Scientist: The target is a MoaD/ThiS family protein from Ignisphaera aggregans, and the binder is an 88-residue minibinder.

Target sequence: MSSYRVSIIVKLTFLGHLKDIIGVKFLDIQISSKVKLGEFLRLALGMYPSLNRLLNNEGHITGEEVLVLINGIDINVFEDPYSELYIENSDEITFIPITHGGLTLLLG

Starting binder: GKVAKKLPIGEPLVLRRGDVTVRVEASIEIDEDGNLYAAVSAYRKEDGEEEEELVFRMRIAIDDLSELAKDTFSRKNLKRVAEMVLSQ

The predicted pose of the binder on its target:
């Protein structure tokens, strides 16, 4: 009786100057099936193409100028986060700009 | 927050593949706190079923209605959403 489709709602948040690059402060995406982080980000990129400023065609972050947190945890603590992490309902994915040795990288 | 008001934007896009029909609509939504959103929602229905089911939704926080001109609400983008749902 409770075999309804899974409803997974994820919030993507863009901090600092990233909101100007992406064009929004945040967006929510609702999907009906459980997916891995890489698959989810590819889906998001396909539906909101401005994300190509941060993601490559595989849905992986490009460069070292942006941190990705899931629920406050830097995905780089995992060996292969895009294939190891599953997106769960109510997840928040936060994109944070970082500096290289005192330089601020602005994408524009 | 919970959707308090929902206003459609234009006509929904409807695509069919075999026994499956997908309806994609764009809307403006205002939640109970007064936050403004632009949303794209995709509903899927198989022949013989009485009701469609929401299977995909993307909601973008917006500051004002001028942001509605973005490519996100174009007929082309609604078709891309429909095709994505049909490929599932």
């Amino acid at each position: 009786m409770s075999s309804y489709r899974v409803s997974i709602i994820v919030k993507l948040t863009f901090l600092g100057h990233l909101k100007d690059i992406i064009g929004v402060k945040f967006l929510d995406i609702q999907i009906s099936s459980k997916v891995k982080l890489g698959e989810f980000l590819r889906l998001a990129l396909g539906m909101y193409p401005s994300l190509n400023r941060l993601l490559n065609n595989e849905g992986h972050i490009t460069g070292e100028e942006v941190l990705v947190l899931i629920n406050g945890i830097d995905i780089n603590v995992f060996e292969d986060p895009y294939s190891e992490l599953y997106i769960e309902n109510s997840d928040e994915i936060t994109f944070i700009p970082i500096t290289h040795g005192g330089l601020t990288l602005l994408l524009g | 927050g919970k959707v308090a008001k929902k206003l459609p934007i234009g006509e929904p896009l409807v695509l069919r593949r075999g026994d499956v029909t997908v309806r994609v609509e764009a809307s403006i939504e205002i939640d109970e706190d007064g936050n403004l959103y632009a949303a794209v929602s995709a509903y899927r229905k198989e022949d013989g079923e009485e009701e469609e089911e929401l299977v995909f939704r993307m909601r973008i926080a917006i500051d004002d209605l001028s942001e509605l001109a973005k490519d996100t609400f174009s007929r082309k983008n609604l078709k891309r959403v429909a095709e994505m749902v049909l490929s599932q």

What is the site like?

Colleague: It combines an exposed target strand, F26 to I31, with a largely hydrophobic patch around target L43, M47 and Y48. The binder's fifth strand pairs with that target strand, and its second helix lies against the patch. All structures here are computed, and each verdict on binding is a prediction from scoring a modelled interface, not a measurement.

Scientist: What does L54D do, in the binder's fifth strand?

Colleague: The variant is inferior by the score. L54 only grazes target Q30, and with aspartate the complex cannot be modelled reliably. So small a contact hardly explains this, though aspartate is a poor strand former and may unsettle the pairing edge. The starting design remains the incumbent.

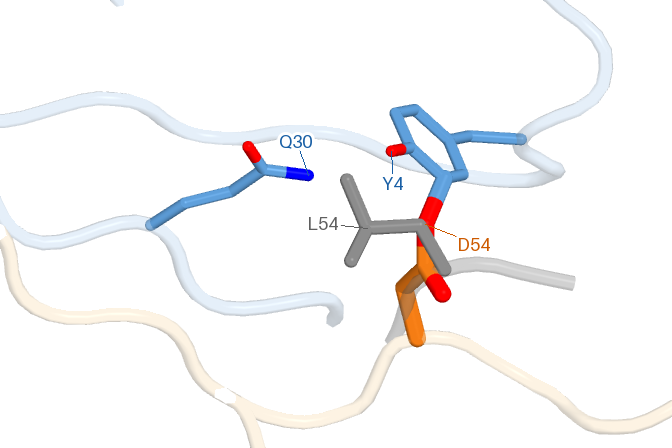
L54D near target Y4 and Q30, with the old side chain gray, the new one orange and target residues blue. These views use one predicted model apiece and draw its polar contacts as dashes; the text goes by what most predictions agree on, which may be fewer bonds.

Scientist: And E53D with M58H, on the same strand?

Colleague: The predicted effect is negative, so neither is kept. Binder E53 forms a salt bridge with target R5, while M58 nestles against target I29, M47 and Y48. The variant has no dependable pose. A polar histidine plausibly suits that greasy spot poorly, but the changes come together and cannot be judged separately.

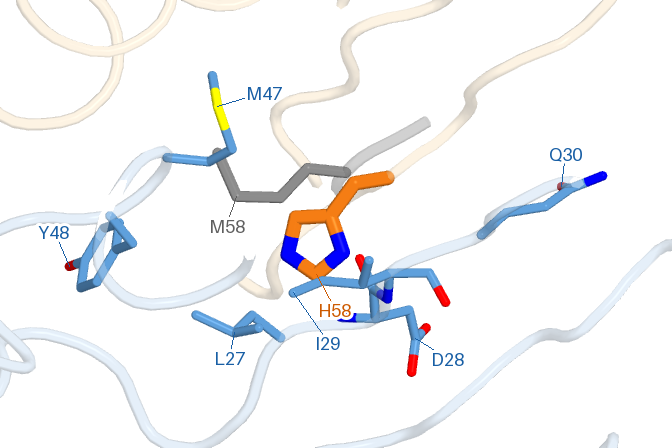
M58H laid onto the earlier design's pose, with target L27, D28, I29, Q30, M47 and Y48.

Scientist: How about V55A, also in that strand?

Colleague: Predicted affinity is essentially unchanged. Valine brushes target R5, Q30, I31 and S32, and alanine still brushes all but R5. Binder R80 also gains contact with target M47. The valine side chain seems to contribute little, and the incumbent stays.

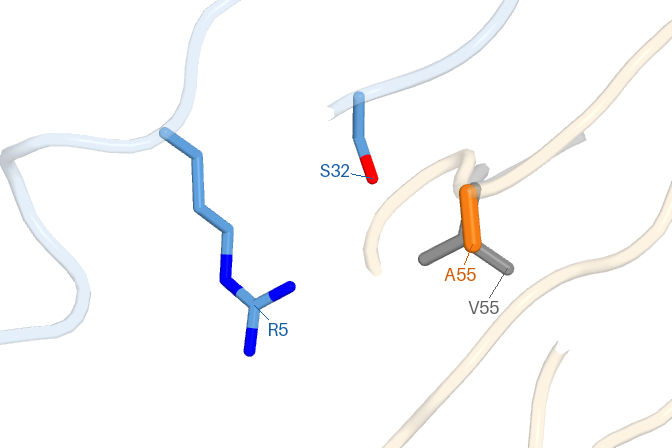
V55A beside target R5 and S32.

Scientist: What happens with E53Q and R57L together?

Colleague: They are expected to hurt and are dropped. In the incumbent, E53 pairs its charge with target R5, and R57 makes a backbone hydrogen bond with target Q30. Glutamine removes the charge, whereas leucine could in principle keep the backbone bond. The variant's placement is too uncertain to show what gives way.

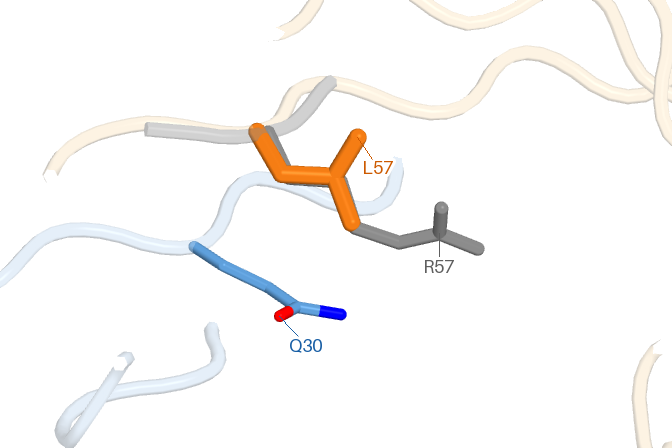
R57L beside target Q30.

Scientist: What about K70H, in the binder's first helix?

Colleague: This variant is superior by the score and becomes the incumbent. Lysine lightly touches target G23, and histidine lightly touches target Y48 instead. Such faint contacts do not explain the gain.

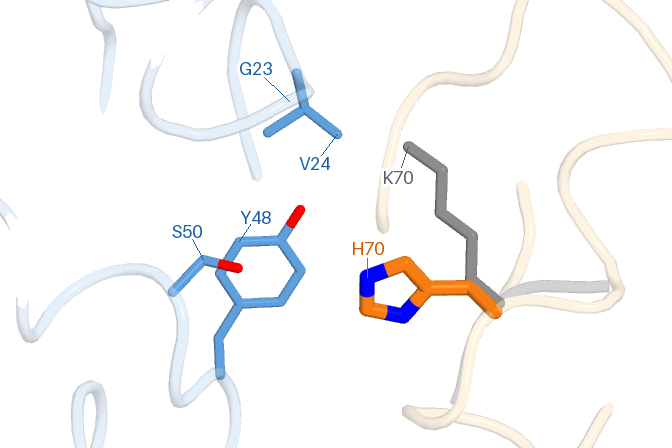
K70H with target G23, V24, Y48 and S50.

Scientist: Suppose we combine F56Y in the fifth strand with R80E in the second helix?

Colleague: Predicted affinity decreases, and the incumbent stands. F56 rests against target I29, L43 and M47, and R80 donates a hydrogen bond to the backbone of target G46. No trustworthy pose emerges for the variant. Tyrosine brings a hydroxyl into nonpolar surroundings, and glutamate cannot donate that bond, so either could be responsible.

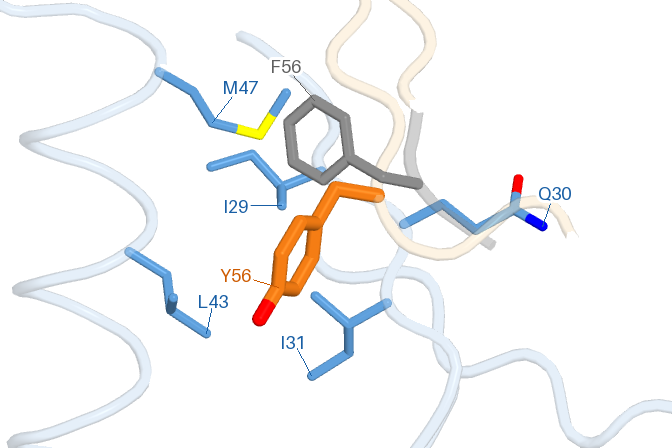
F56Y among target I29, Q30, I31, L43 and M47.

Scientist: How does L68E fare, in the first helix?

Colleague: The predicted effect is strongly positive, making this the incumbent. Leucine has no lasting contact with the target, but glutamate lies against target G23 and S50. A carboxylate can accept a hydrogen bond from a serine hydroxyl, which may be why it suits this spot.

The wider interface shifts too. Binder V40 meets target M47, F56 reaches target I31, and R57 adds a hydrogen bond to target Q30, while binder Y37 and A61 leave target F26. Some of the gain may come from that reseating.

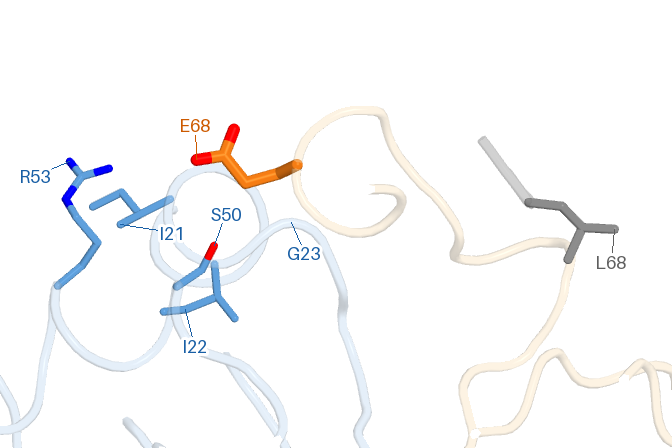
L68E, with the old binder laid onto the new pose, near target I21, I22, G23, S50 and R53.

Scientist: And F56A, back in the fifth strand?

Colleague: It is expected to help and is carried forward. Phenylalanine contacts target I29, I31, L43 and M47, while alanine keeps only L43 and M47. The salt bridge from binder R59 to target D28 also goes, as does the contact of binder M84 with target M47. Those losses don't account for an improvement. Perhaps a small side chain lets the surfaces settle together more easily than an aromatic ring does.

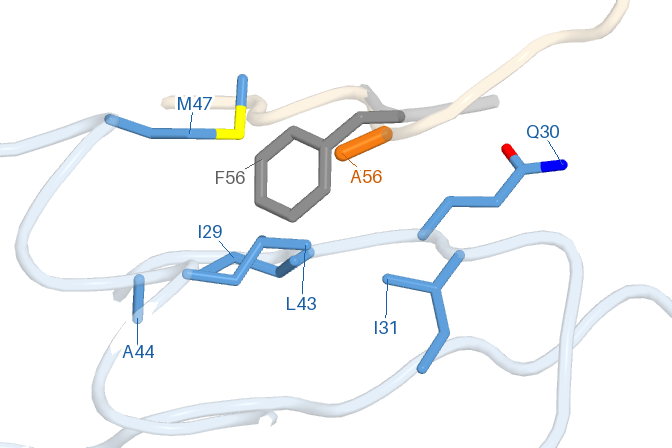
F56A among target I29, Q30, I31, L43, A44 and M47.

Scientist: What does E53V do by itself?

Colleague: The score is about level, so the incumbent stays. Here E53 lies against target R5 and hydrogen-bonds to target S32, whereas valine merely skims S32. Those glutamate contacts appear dispensable in this design.

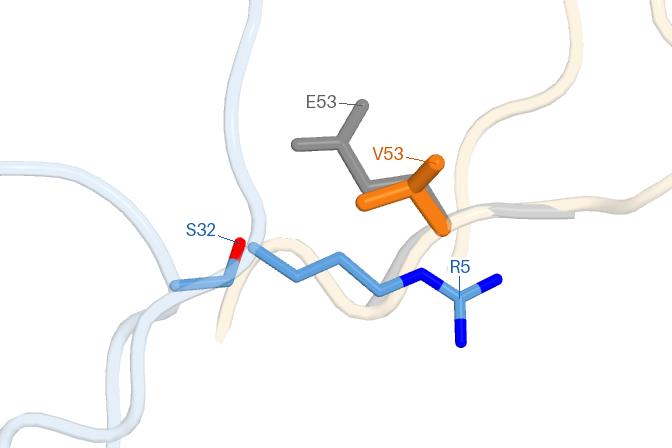
E53V beside target R5 and S32.

Scientist: What about the charge reversal E46R, in the fourth strand?

Colleague: Its predicted effect is neutral, and it is not adopted. Neither side chain engages the target consistently. Binder E53 loses its contact with target R5, again at no evident cost.

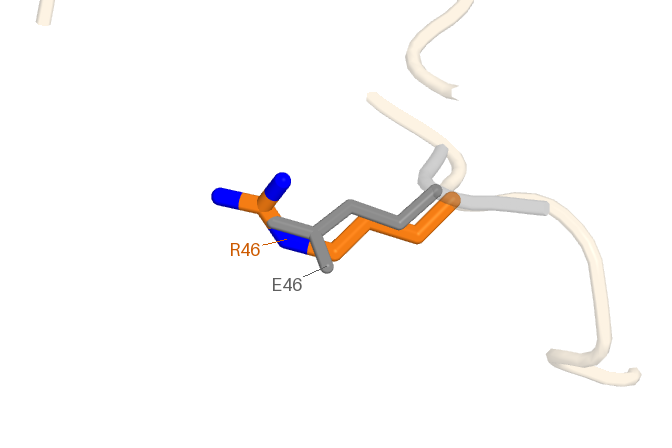
E46R, with no target residue close enough to be drawn.

Scientist: And E52D, in the loop before the fifth strand?

Colleague: Predicted affinity holds steady, as does the incumbent. Neither acid has a persistent partner on the target, so shortening the side chain presumably alters little.

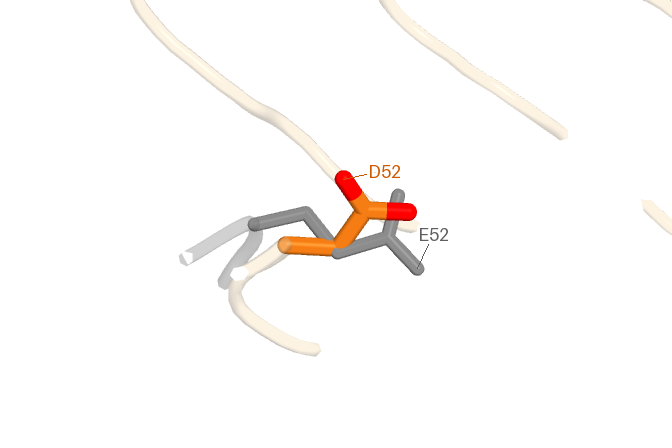
E52D, with no target residue near enough to show.

Scientist: How does E53L compare?

Colleague: It roughly ties with the incumbent and is not kept. Leucine preserves the contact with target R5 but cannot make glutamate's hydrogen bond to target S32. Together with the valine variant, this suggests that position 53 needs no charge in this background.

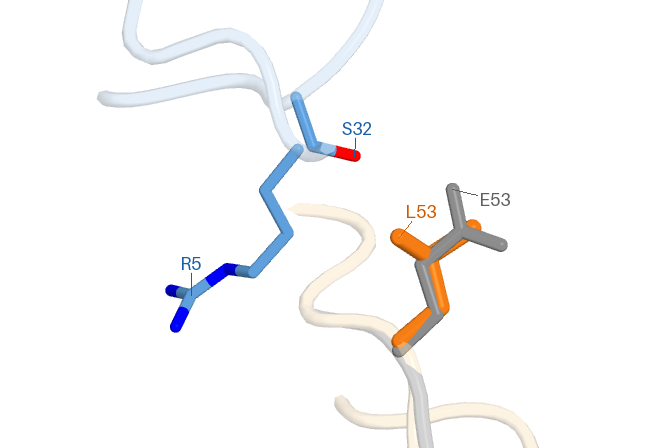
E53L beside target R5 and S32.

Scientist: What of D64H, in the loop after the fifth strand?

Colleague: Predicted affinity decreases sharply, so it is set aside. Aspartate sits against target V24 and K25 and hydrogen-bonds to the backbone of K25 and F26. Histidine retains only the contact with K25. A short carboxylate is well suited to accepting bonds from backbone NH groups, and the bulkier ring probably cannot reproduce that geometry.

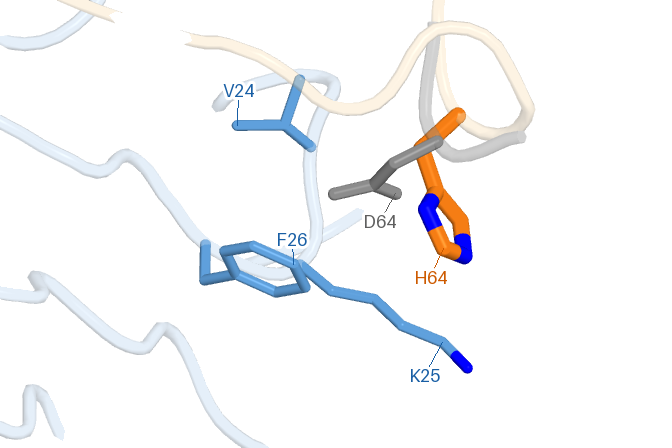
D64H with target V24, K25 and F26.

Scientist: And E51D, in the loop before the fifth strand?

Colleague: It is expected to make no real difference, and the incumbent remains. As at position 52, neither acid stays in contact with the target.

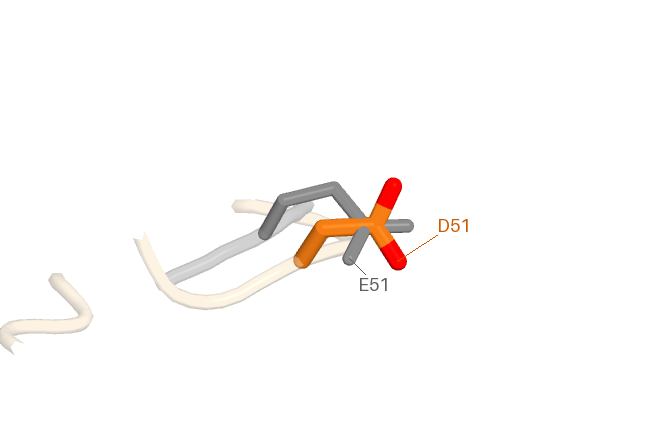
E51D, with no target residue within drawing range.

Scientist: What happens with N77L, in the second helix?

Colleague: The variant is far inferior by the score and is discarded. Both side chains contact target P49. Binder V55 gains a backbone bond with target S32, and binder R59 and D64 form salt bridges with target D28 and K25, respectively. Meanwhile binder E53 leaves target R5, and binder T72 leaves target Y48.

These shifts don't clearly explain so large a drop. Asparagine's amide may serve a polar role near the target backbone that leucine cannot. In any case, added salt bridges do not guarantee a better prediction.

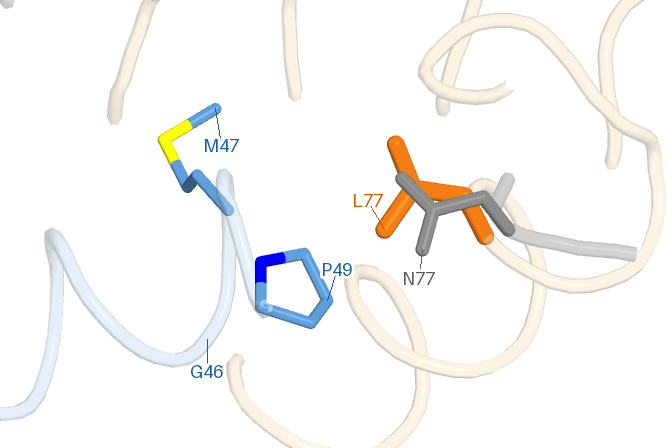
N77L near target G46, M47 and P49.

Scientist: How about H70L with T72A, both in the first helix?

Colleague: Predicted affinity increases, and both enter the incumbent. By this stage H70 has no stable target contact, and neither does leucine. Alanine at 72 keeps threonine's contact with target Y48, and binder V55 gains a backbone hydrogen bond with target S32. Both new residues favor helices, which might steady this segment, but neither can be credited alone.

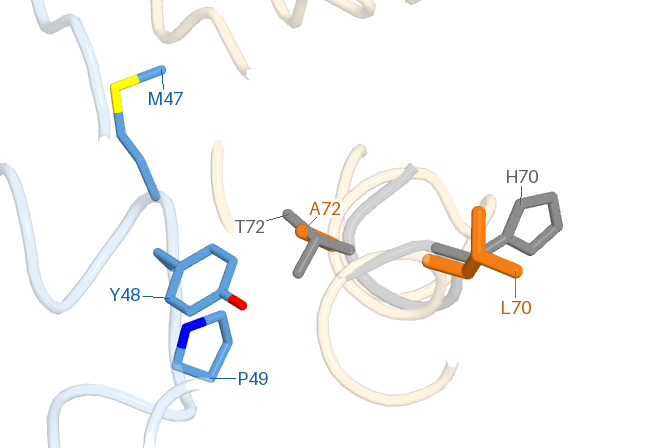
T72A and H70L with target M47, Y48 and P49.

Scientist: And I60P, in the fifth strand?

Colleague: It is expected to hurt badly and is not kept. Isoleucine fits against target V24, L27 and Y48, while proline only skims those and F26. Binder A61 gains a backbone bond and contact with target F26, and A69 a bond from its backbone to target Y48. However, binder D64 loses its contact with target V24 and its bond to the F26 backbone, and E68 loses its bond to target S50. Proline probably both underfills the hydrophobic site and distorts the strand, displacing the polar contacts beyond it.

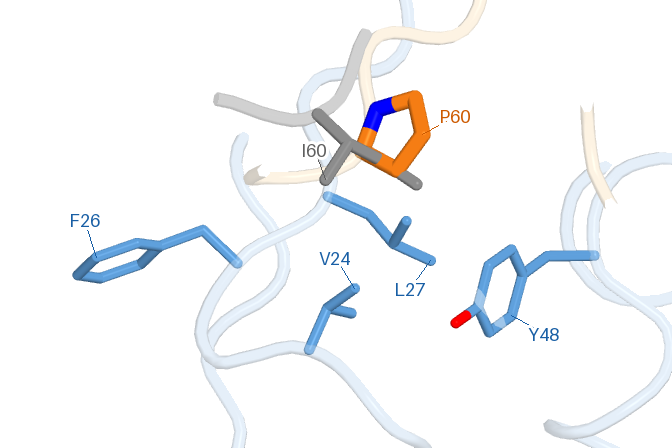
I60P among target V24, F26, L27 and Y48.

Scientist: Which design is best overall?

Colleague: The one carrying F56A, L68E, K70L (by way of histidine) and T72A. It is far superior to the start by the score, and its interface is modelled with confidence.

Final binder: GKVAKKLPIGEPLVLRRGDVTVRVEASIEIDEDGNLYAAVSAYRKEDGEEEEELVARMRIAIDDLSEEALDAFSRKNLKRVAEMVLSQ

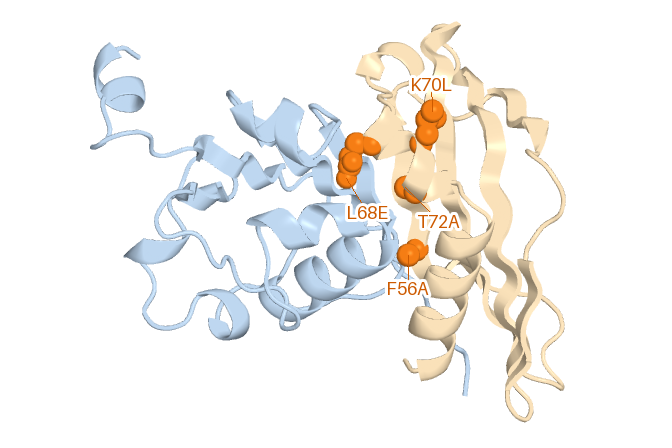
The whole final complex, with the target pale blue, the binder pale orange and side chains that differ from the start as orange spheres.

Scientist: So what does this target want from a binder?

Colleague: The predictions favor an intact edge strand, with binder V55, R57 and R59 bonding backbone to backbone with target S32, Q30 and D28. Nonpolar side chains cover the neighboring patch: binder I60 against target V24, L27 and Y48, M58 against L27, I29, M47 and Y48, and V40, V81 and M84 around target L43 and M47. Small residues suit the rest, with alanine preferred to phenylalanine at 56, and binder A69 and A72 lying against target Y48.

Around that core, they favor well-placed polar groups. Binder D64 bonds to the backbone of target K25 and F26, E68 to target S50, and N77 to the backbone of target M47. Binder R80 bonds to the backbone of target L45 and G46, though it is never changed alone.

Binder positions 46, 51, 52 and 55 tolerate the single changes tried, as does 53 in the later design. The predictions argue against aspartate at 54 or proline at 60 in the pairing strand, and against trading the compact polar side chains at 64 and 77 for histidine and leucine, respectively.